Nanobody design against a Flavobacterium lipocalin-like protein

The target is a lipocalin-like domain-containing protein from Flavobacterium, or possibly one domain of it. The site spans several strands and neighbouring loops, and mixes hydrophobic and charged side chains.

Target sequence: MKNFIPRIISVFFLLSSVHFYCQEKTNDCKEIYGKWKTYYMQLPFGIDSKDKSETWVFNENGTLTVDEKMSRYTLDEDCSKFTIEGDLNFFSIKITGDTLFMSKRVLPHESYIFRLKRN

Starting binder, a 124-residue nanobody: QVQLVESGGGLVQPGGSLRLSCAASGFTGGSYVLGWFRQDPGKEREFVAALDIIDGDTAYADSVKGRFTISRDNAKNTLYLQMNNPKPEDTAVYYCARMQVLRGGGRYNVYFYWGQGTQVTVSS

Folding the sequences together gives this model.
């Protein structure tokens, strides 16, 4: 059938738009703002870290505090990634309820893995 | 200057044992992980085992779990890989490695220092 008429294409684009909105990301990134405490961290190659009690504060003004060190950060448009200014690699993020999942890839197949609770 | 020198490679029969050593020098303080990697010609290096120098926590590749043991002699600054019950698939050049972990202020980065490698051959 060569007549995938404009209306069929329009329905497909509308479904794609609905699917895009259903990706569970914040439109204005509000869910990440606030205070989070790390309760799990894994080094590359699956080594669990005992040094996993950091506190992360994401502010709306573009500042990020990790324990006592403040840096500037930038979220991407769909709030799935952020970068700390001066850092070469980004963090990938996902929020589910009161849990923030983060990862930072530092080798082709290896990442730091974090789980944080809203505090 | 960081230096890692492997030794103890050679020919071993299946079901036997071999112990690799890595003499480490030139390290300054800080947090790091020591490890063993291996490589076949033309392939990427493969993780074998690692040890966190702060708490002694270890990790192993699934292919070597229960057969290989990583350990460290702090007084001699020497890392070991005990290879028990080796298989022909364990044939490779084995590299000692240091993974320097930088953790200040949310900047999680890694840098590797490598040794020159030592050949392990498991007869088939």
């Amino acid at each position: 059938m060569k007549n995938f008429i404009p209306r069929i294409i329009s329905v497909f684009f509308l479904l794609s738009s609905v699917h895009f909105y259903c990706q569970e990301k914040t439109n204005d990134c509000k869910e990440i703002y606030g205070k989070w405490k790390t309760y799990y961290m894994q080094l590359p190659f699956g080594i669990d870290s005992k040094d996993k009690s950091e506190t992360w504060v994401f502010n709306e003004n573009g500042t990020l505090t990790v324990d006592e060190k403040m840096s500037r950060y930038t979220l991407d448009e769909d709030c799935s990634k952020f970068t700390i200014e001066g850092d070469l690699n980004f963090f990938s993020i996902k929020i589910t309820g009161d849990t923030l999942f983060m990862s930072k890839r530092v080798l082709p197949h290896e990442s730091y893995i974090f789980r944080l609770k809203r505090n | 200057q960081v230096q890692l020198v492997e030794s103890g490679g050679g020919l071993v029969q299946p079901g036997g044992s071999l112990r690799l050593s890595c003499a480490a020098s030139g390290f300054t303080g800080g947090s790091y992980v020591l490890g063993w990697f291996r490589q076949d010609p033309g392939k990427e290096r493969e993780f074998v085992a690692a040890l966190d120098i702060i708490d002694g926590d270890t990790a192993y590749a699934d292919s070597v779990k229960g057969r290989f043991t990583i350990s460290r002699d702090n007084a001699k600054n020497t890392l070991y890989l005990q290879m028990n019950n080796p298989k022909p698939e364990d044939t490779a050049v084995y590299y000692c490695a240091r993974m320097q972990v930088l953790r200040g202020g949310g900047r999680y980065n890694v840098y590797f220092y490598w040794g020159q490698g030592t050949q392990v051959t498991v007869s088939s």

Residues are numbered sequentially along each chain, not by an antibody scheme. All structures and binding changes here are computed predictions, not experimental observations. Every mutation is in the binder, and each mutant is made from and compared with the baseline, the best design so far.

The first mutant is Gly105 to Leu in CDR3, where the glycine only grazes target Val66, Lys69 and Ile84. Once leucine is introduced, the nanobody is predicted to become a weaker binder. Leu105 packs against those residues and target Leu64 and Met70, but binder Arg107 loses its hydrogen bond to the target backbone and binder Tyr108 trades packing partners. The leucine may gain its contacts by displacing the rest of the loop.

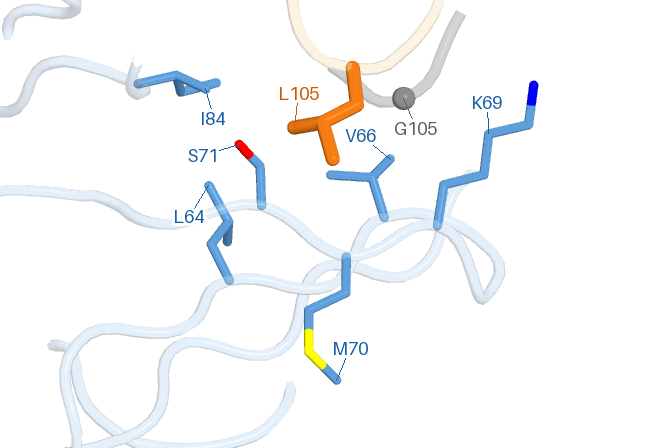
Gly105 to Leu near target Val66, Lys69 and Ile84, with the old side chain gray, the new one orange and target residues blue. These views use one predicted model apiece and draw its polar contacts as dashes; the discussion ignores those that don't recur across predictions.

Tyr108 to Phe changes a CDR3 residue that lies against target Met41, Glu54, Tyr112 and Phe114, and hydrogen-bonds to Glu54 and, through its backbone, to Lys104. With phenylalanine in place, the model has the target engaged less well than by the baseline. No reliable pose emerges, but the missing hydroxyl suggests that the bond to Glu54 matters.

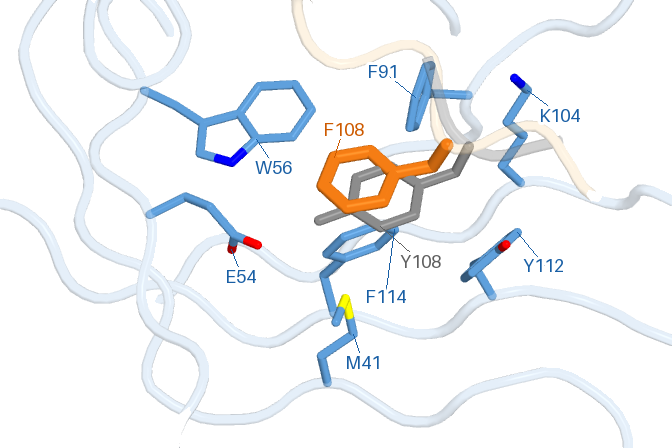
Tyr108 to Phe among target Met41, Glu54, Tyr112 and Phe114.

Tyr108 to Arg replaces the same ring and hydroxyl with a flexible, positive side chain. This mutant is expected to fall far short of the baseline in binding. Its placement is uncertain. Arginine could in principle pair with target Glu54, but probably suits the surrounding aromatic residues and nearby Lys104 poorly.

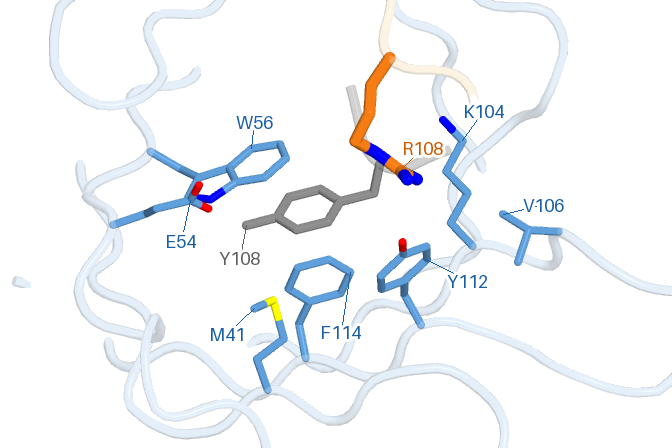
Tyr108 to Arg, laid onto the earlier design's pose, with target Glu54, Lys104, Tyr112 and Phe114.

Arg103 to Phe and Gly105 to Asn come together in CDR3. The arginine forms a salt bridge with target Asp51, while the glycine skims Val66, Lys69 and Ile84. What follows for predicted binding is a large impairment, with no dependable pose. Losing the salt bridge is a plausible cause, but neither mutation is tested alone.

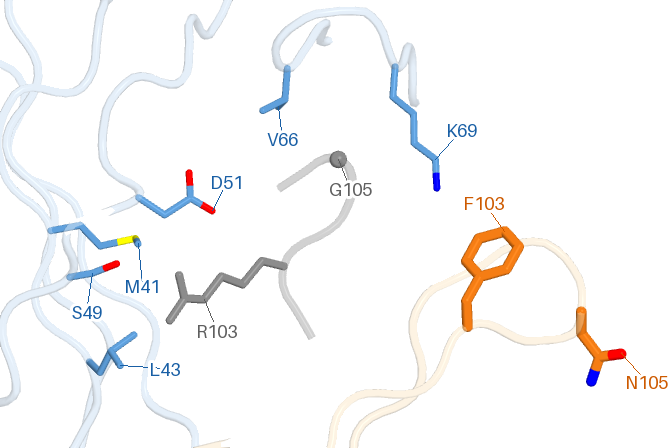
Arg103 to Phe and Gly105 to Asn, laid onto the earlier design's pose, near target Asp51, Val66 and Lys69.

Asp55 to Tyr alters a CDR2 residue resting against target Lys50. With this mutation, the binder's modelled hold loosens. The complex cannot be placed with confidence, though a negative charge beside that lysine is presumably more useful than a bulky neutral ring.

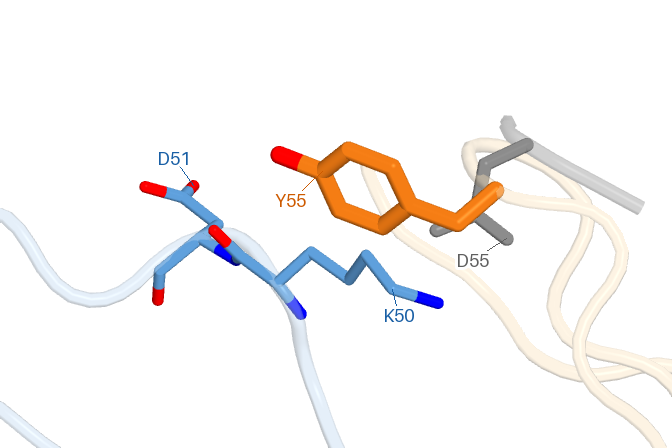
Asp55 to Tyr beside target Lys50 and Asp51.

Asn109 to Glu changes a CDR3 residue that hydrogen-bonds to target Lys104 and, through its backbone, to target Tyr112. Once it is introduced, predicted binding is neither appreciably tighter nor weaker. Glu109 loses both bonds and sits near the like-charged target Asp87, while binder Tyr108 picks up target Phe91. The contacts do not clearly explain why this costs so little.

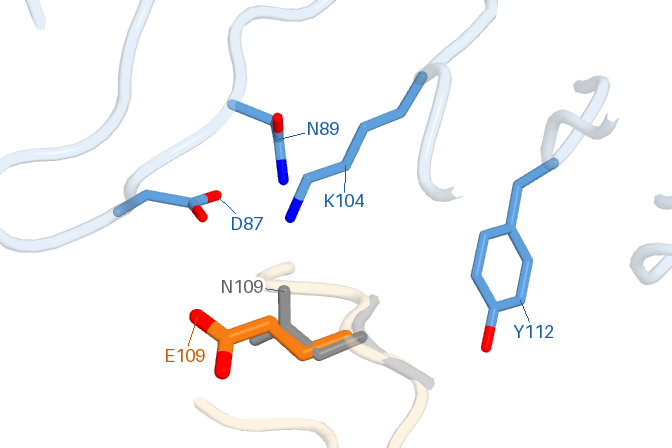
Asn109 to Glu near target Asp87, Lys104 and Tyr112.

Gly105 to Glu is paired with Arg107 to Gln. The glycine lightly touches target Val66, Lys69 and Ile84, and the arginine hydrogen-bonds to the backbone of Glu85. With both mutations in place, the target is predicted to be engaged about as well as by the baseline. Glu105 packs against target Lys69 and makes a backbone hydrogen bond to Glu54, while Gln107 just brushes Lys69. Gains and losses may cancel, and position 105 can evidently hold a larger side chain in this pairing.

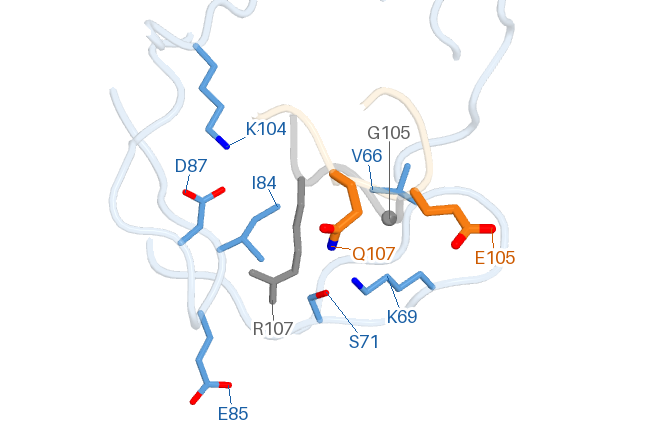
Gly105 to Glu and Arg107 to Gln near target Val66, Lys69, Ile84 and Glu85.

Val101 to Ala accompanies Tyr108 to Trp. The CDR3 valine leans on target Tyr112, as does the tyrosine, which also bonds to Glu54. The pair is expected to leave the mutant far below the baseline in binding, and yields no trustworthy pose. The effects cannot be separated, but alanine offers less packing, and tryptophan is bulkier and lacks the hydroxyl.

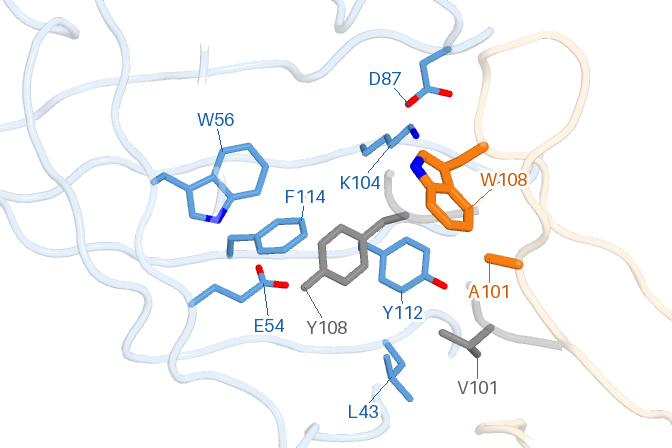
Val101 to Ala and Tyr108 to Trp, laid onto the earlier design's pose, with target Leu43, Glu54, Trp56 and Tyr112.

Arg107 to Tyr replaces the side chain bonded to the backbone of target Glu85. The computed result is essentially no net effect on binding. Tyr107 rests against target Lys69 instead, and binder Tyr108 gains contact with target Trp56 and Phe91. New packing may offset the lost hydrogen bond.

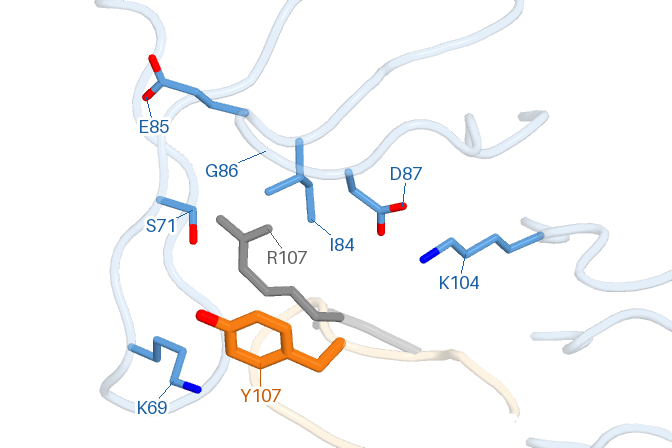
Arg107 to Tyr near target Lys69, Ile84 and Glu85.

Asn109 to Ser shortens the residue that bonds to target Lys104 and Tyr112. With serine, the predicted hold is about unchanged. The backbone bond to Tyr112 survives and the bond to Lys104 goes, so the asparagine side chain appears dispensable.

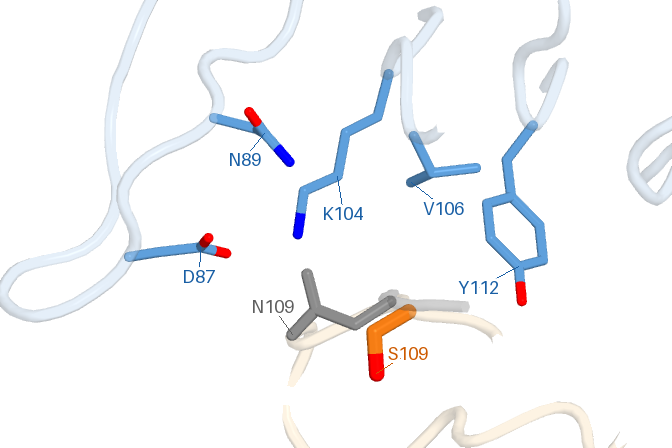
Asn109 to Ser near target Lys104 and Tyr112.

Gly104 to Asp adds a side chain at a CDR3 position with no stable target contact. Once it is introduced, the nanobody is predicted to become a tighter binder. Asp104 forms a salt bridge with target Lys69, and binder Arg107 now packs against target Asp87. The likely benefit is a new charge pair from a previously idle position. This mutant becomes the baseline.

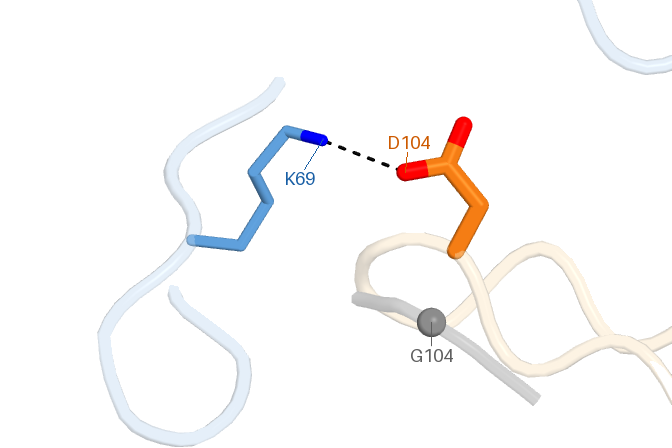
Gly104 to Asp beside target Lys69.

Val101 to Tyr is combined with Asn109 to Ser. Both old residues touch target Tyr112, the valine by packing and the asparagine through a backbone hydrogen bond. With the pair in place, the target is engaged better in the model than by the baseline. Tyr101 reaches target Leu43 and Pro44 as well as Tyr112, and hydrogen-bonds to the Pro44 backbone. Ser109 keeps the backbone bond, and binder Asp52 and Asp55 gain salt bridges to target Lys50. Since the serine alone made little difference earlier, the tyrosine is the likelier source of the gain. Both mutations are carried forward.

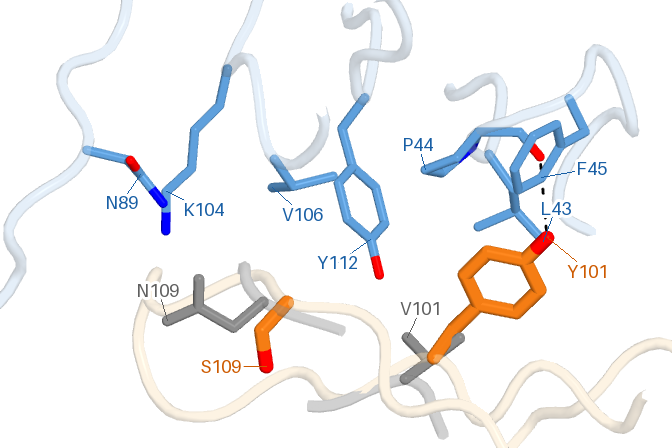
Val101 to Tyr and Asn109 to Ser near target Leu43, Pro44 and Tyr112.

Asp52 to Leu changes a CDR2 residue that packs against target Ile47 and pairs with Lys50. The mutant is expected to fall short of the baseline in binding. Leucine still touches Ile47, but the salt bridge is gone and binder Ala50 and Ala59 lose contact with that isoleucine. Charge seems to count for more here than added hydrophobicity.

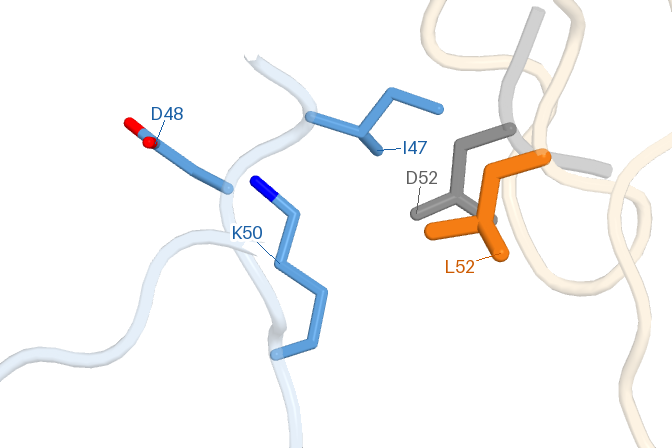
Asp52 to Leu beside target Ile47 and Lys50.

Gly106 to Lys alters a CDR3 residue in light contact with target Trp56, Val66, Ile84, Asp87, Phe91 and Lys104. A large impairment of predicted binding follows. Lys106 packs against target Ser71, while binder Arg103 loses its bonds to target Asp51 and Glu54, and binder Arg107 its bond to Glu85. The glycine's enclosed spot probably has no room for a long, charged side chain, forcing the loop to shift.

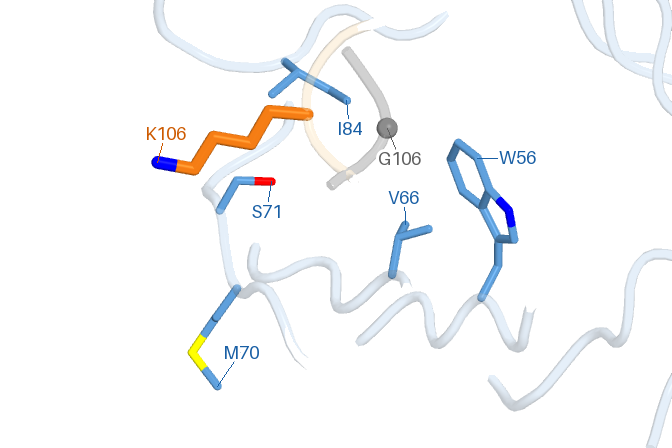
Gly106 to Lys near target Trp56, Val66, Ser71 and Ile84.

Asp52 to Ser comes with Tyr101 to Asp. The original aspartate contacts target Ile47 and Lys50, and the tyrosine covers Leu43, Pro44 and Tyr112. With these mutations, the computed hold loosens. Ser52 keeps only Ile47, and binder Asp57 also loses its salt bridge to target Lys50. Asp101 packs against and hydrogen-bonds to target Tyr112 but misses Leu43 and Pro44. Lost charge pairing, lost packing or both could be responsible.

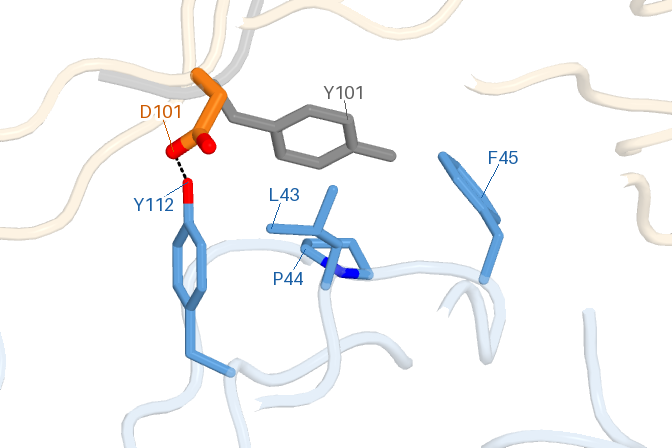
Tyr101 to Asp near target Leu43, Pro44 and Tyr112.

Ser109 to Lys lengthens a residue whose contact is a backbone hydrogen bond to target Tyr112. Once lysine is introduced, the binder is predicted to be about as tight as before. That bond persists, consistent with a position that is largely indifferent to its side chain. The baseline keeps serine.

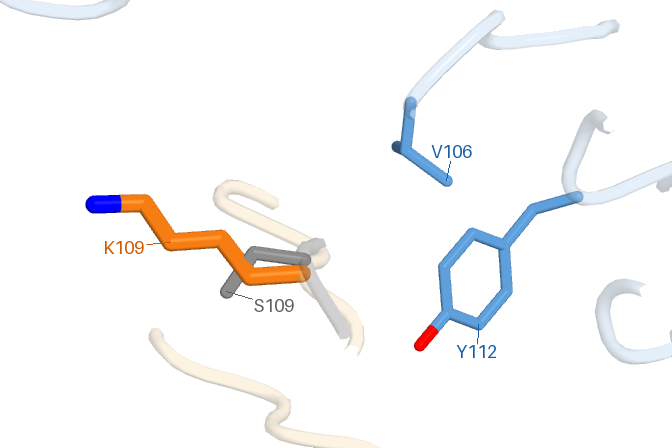
Ser109 to Lys near target Val106 and Tyr112.

Arg107 to Phe replaces a residue that now hydrogen-bonds to the backbone of target Glu85 and Gly86 and packs against Gly86. With phenylalanine in place, the target is predicted to be engaged better than by the baseline. The ring lies on target Ile84, Gly86 and Asp87, and the backbone bond to target Lys104 passes from binder Tyr108 to Gly106. Nonpolar packing apparently outweighs the lost hydrogen bonds. Tyrosine gave no such gain, which may reflect its hydroxyl or the earlier baseline it was tested on. Phe107 is kept.

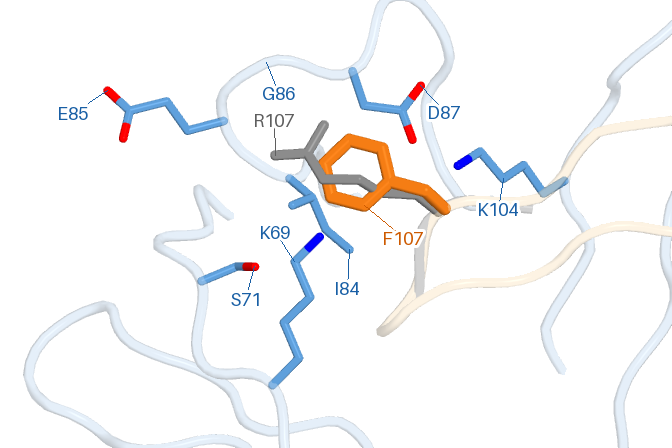
Arg107 to Phe near target Ile84, Gly86 and Asp87.

Ser31 to Asn changes a CDR1 residue with no lasting target contact. The mutant is expected to roughly equal the baseline in binding. Asn31 makes no lasting contact either, which probably explains the result, and the serine stays.

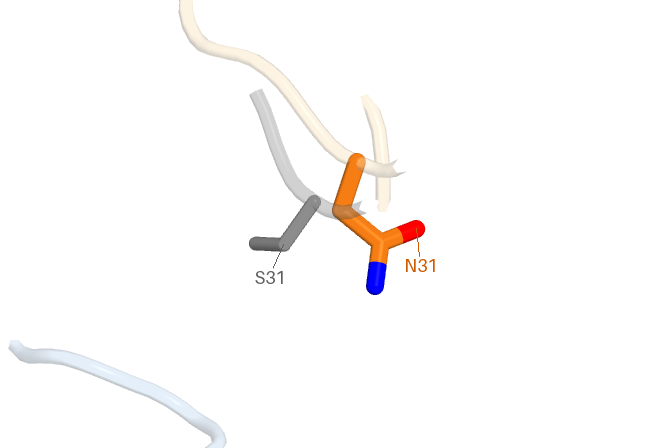
Ser31 to Asn, with no target residue close enough to be drawn.

The best design overall carries Val101 to Tyr, Gly104 to Asp, Arg107 to Phe and Asn109 to Ser, all in CDR3. Its interface is modelled with confidence, and it is predicted to bind far better than the starting nanobody.

Final sequence: QVQLVESGGGLVQPGGSLRLSCAASGFTGGSYVLGWFRQDPGKEREFVAALDIIDGDTAYADSVKGRFTISRDNAKNTLYLQMNNPKPEDTAVYYCARMQYLRDGGFYSVYFYWGQGTQVTVSS

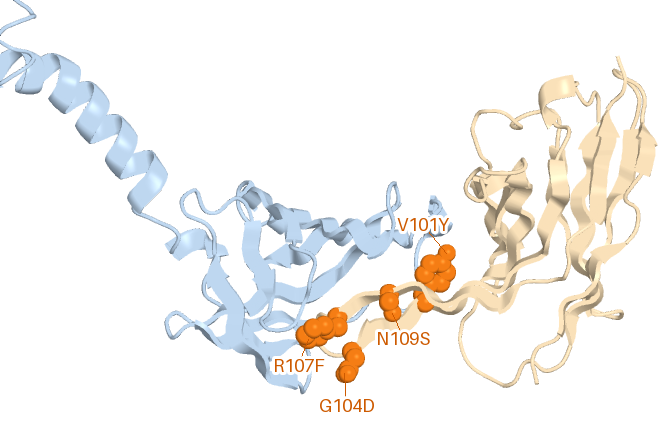
The whole final complex, with the target pale blue, the binder pale orange and side chains that differ from the start as orange spheres.

The predictions favor a CDR3 that sets aromatic rings against this target: tyrosine at 108 to bond with target Glu54 amid Trp56, Phe91, Tyr112 and Phe114, tyrosine at 101 over Leu43 and Pro44, and phenylalanine at 107 on Ile84 and Gly86. They also favor matched charges, with binder Asp104 facing target Lys69, binder Arg103 facing Asp51 and Glu54, and binder Asp52, Asp55 and Asp57 around Lys50. Binder Phe37, Phe47, Met99 and Phe112 pack on target Phe45, and binder Val33, Ala50 and Ala59 on Ile47, though none of these is tested by mutation. Positions 31 and 109 tolerate the changes tried. The predictions argue against replacing Tyr108, removing the CDR2 acids, putting leucine at 105 or crowding Gly106 with a long side chain.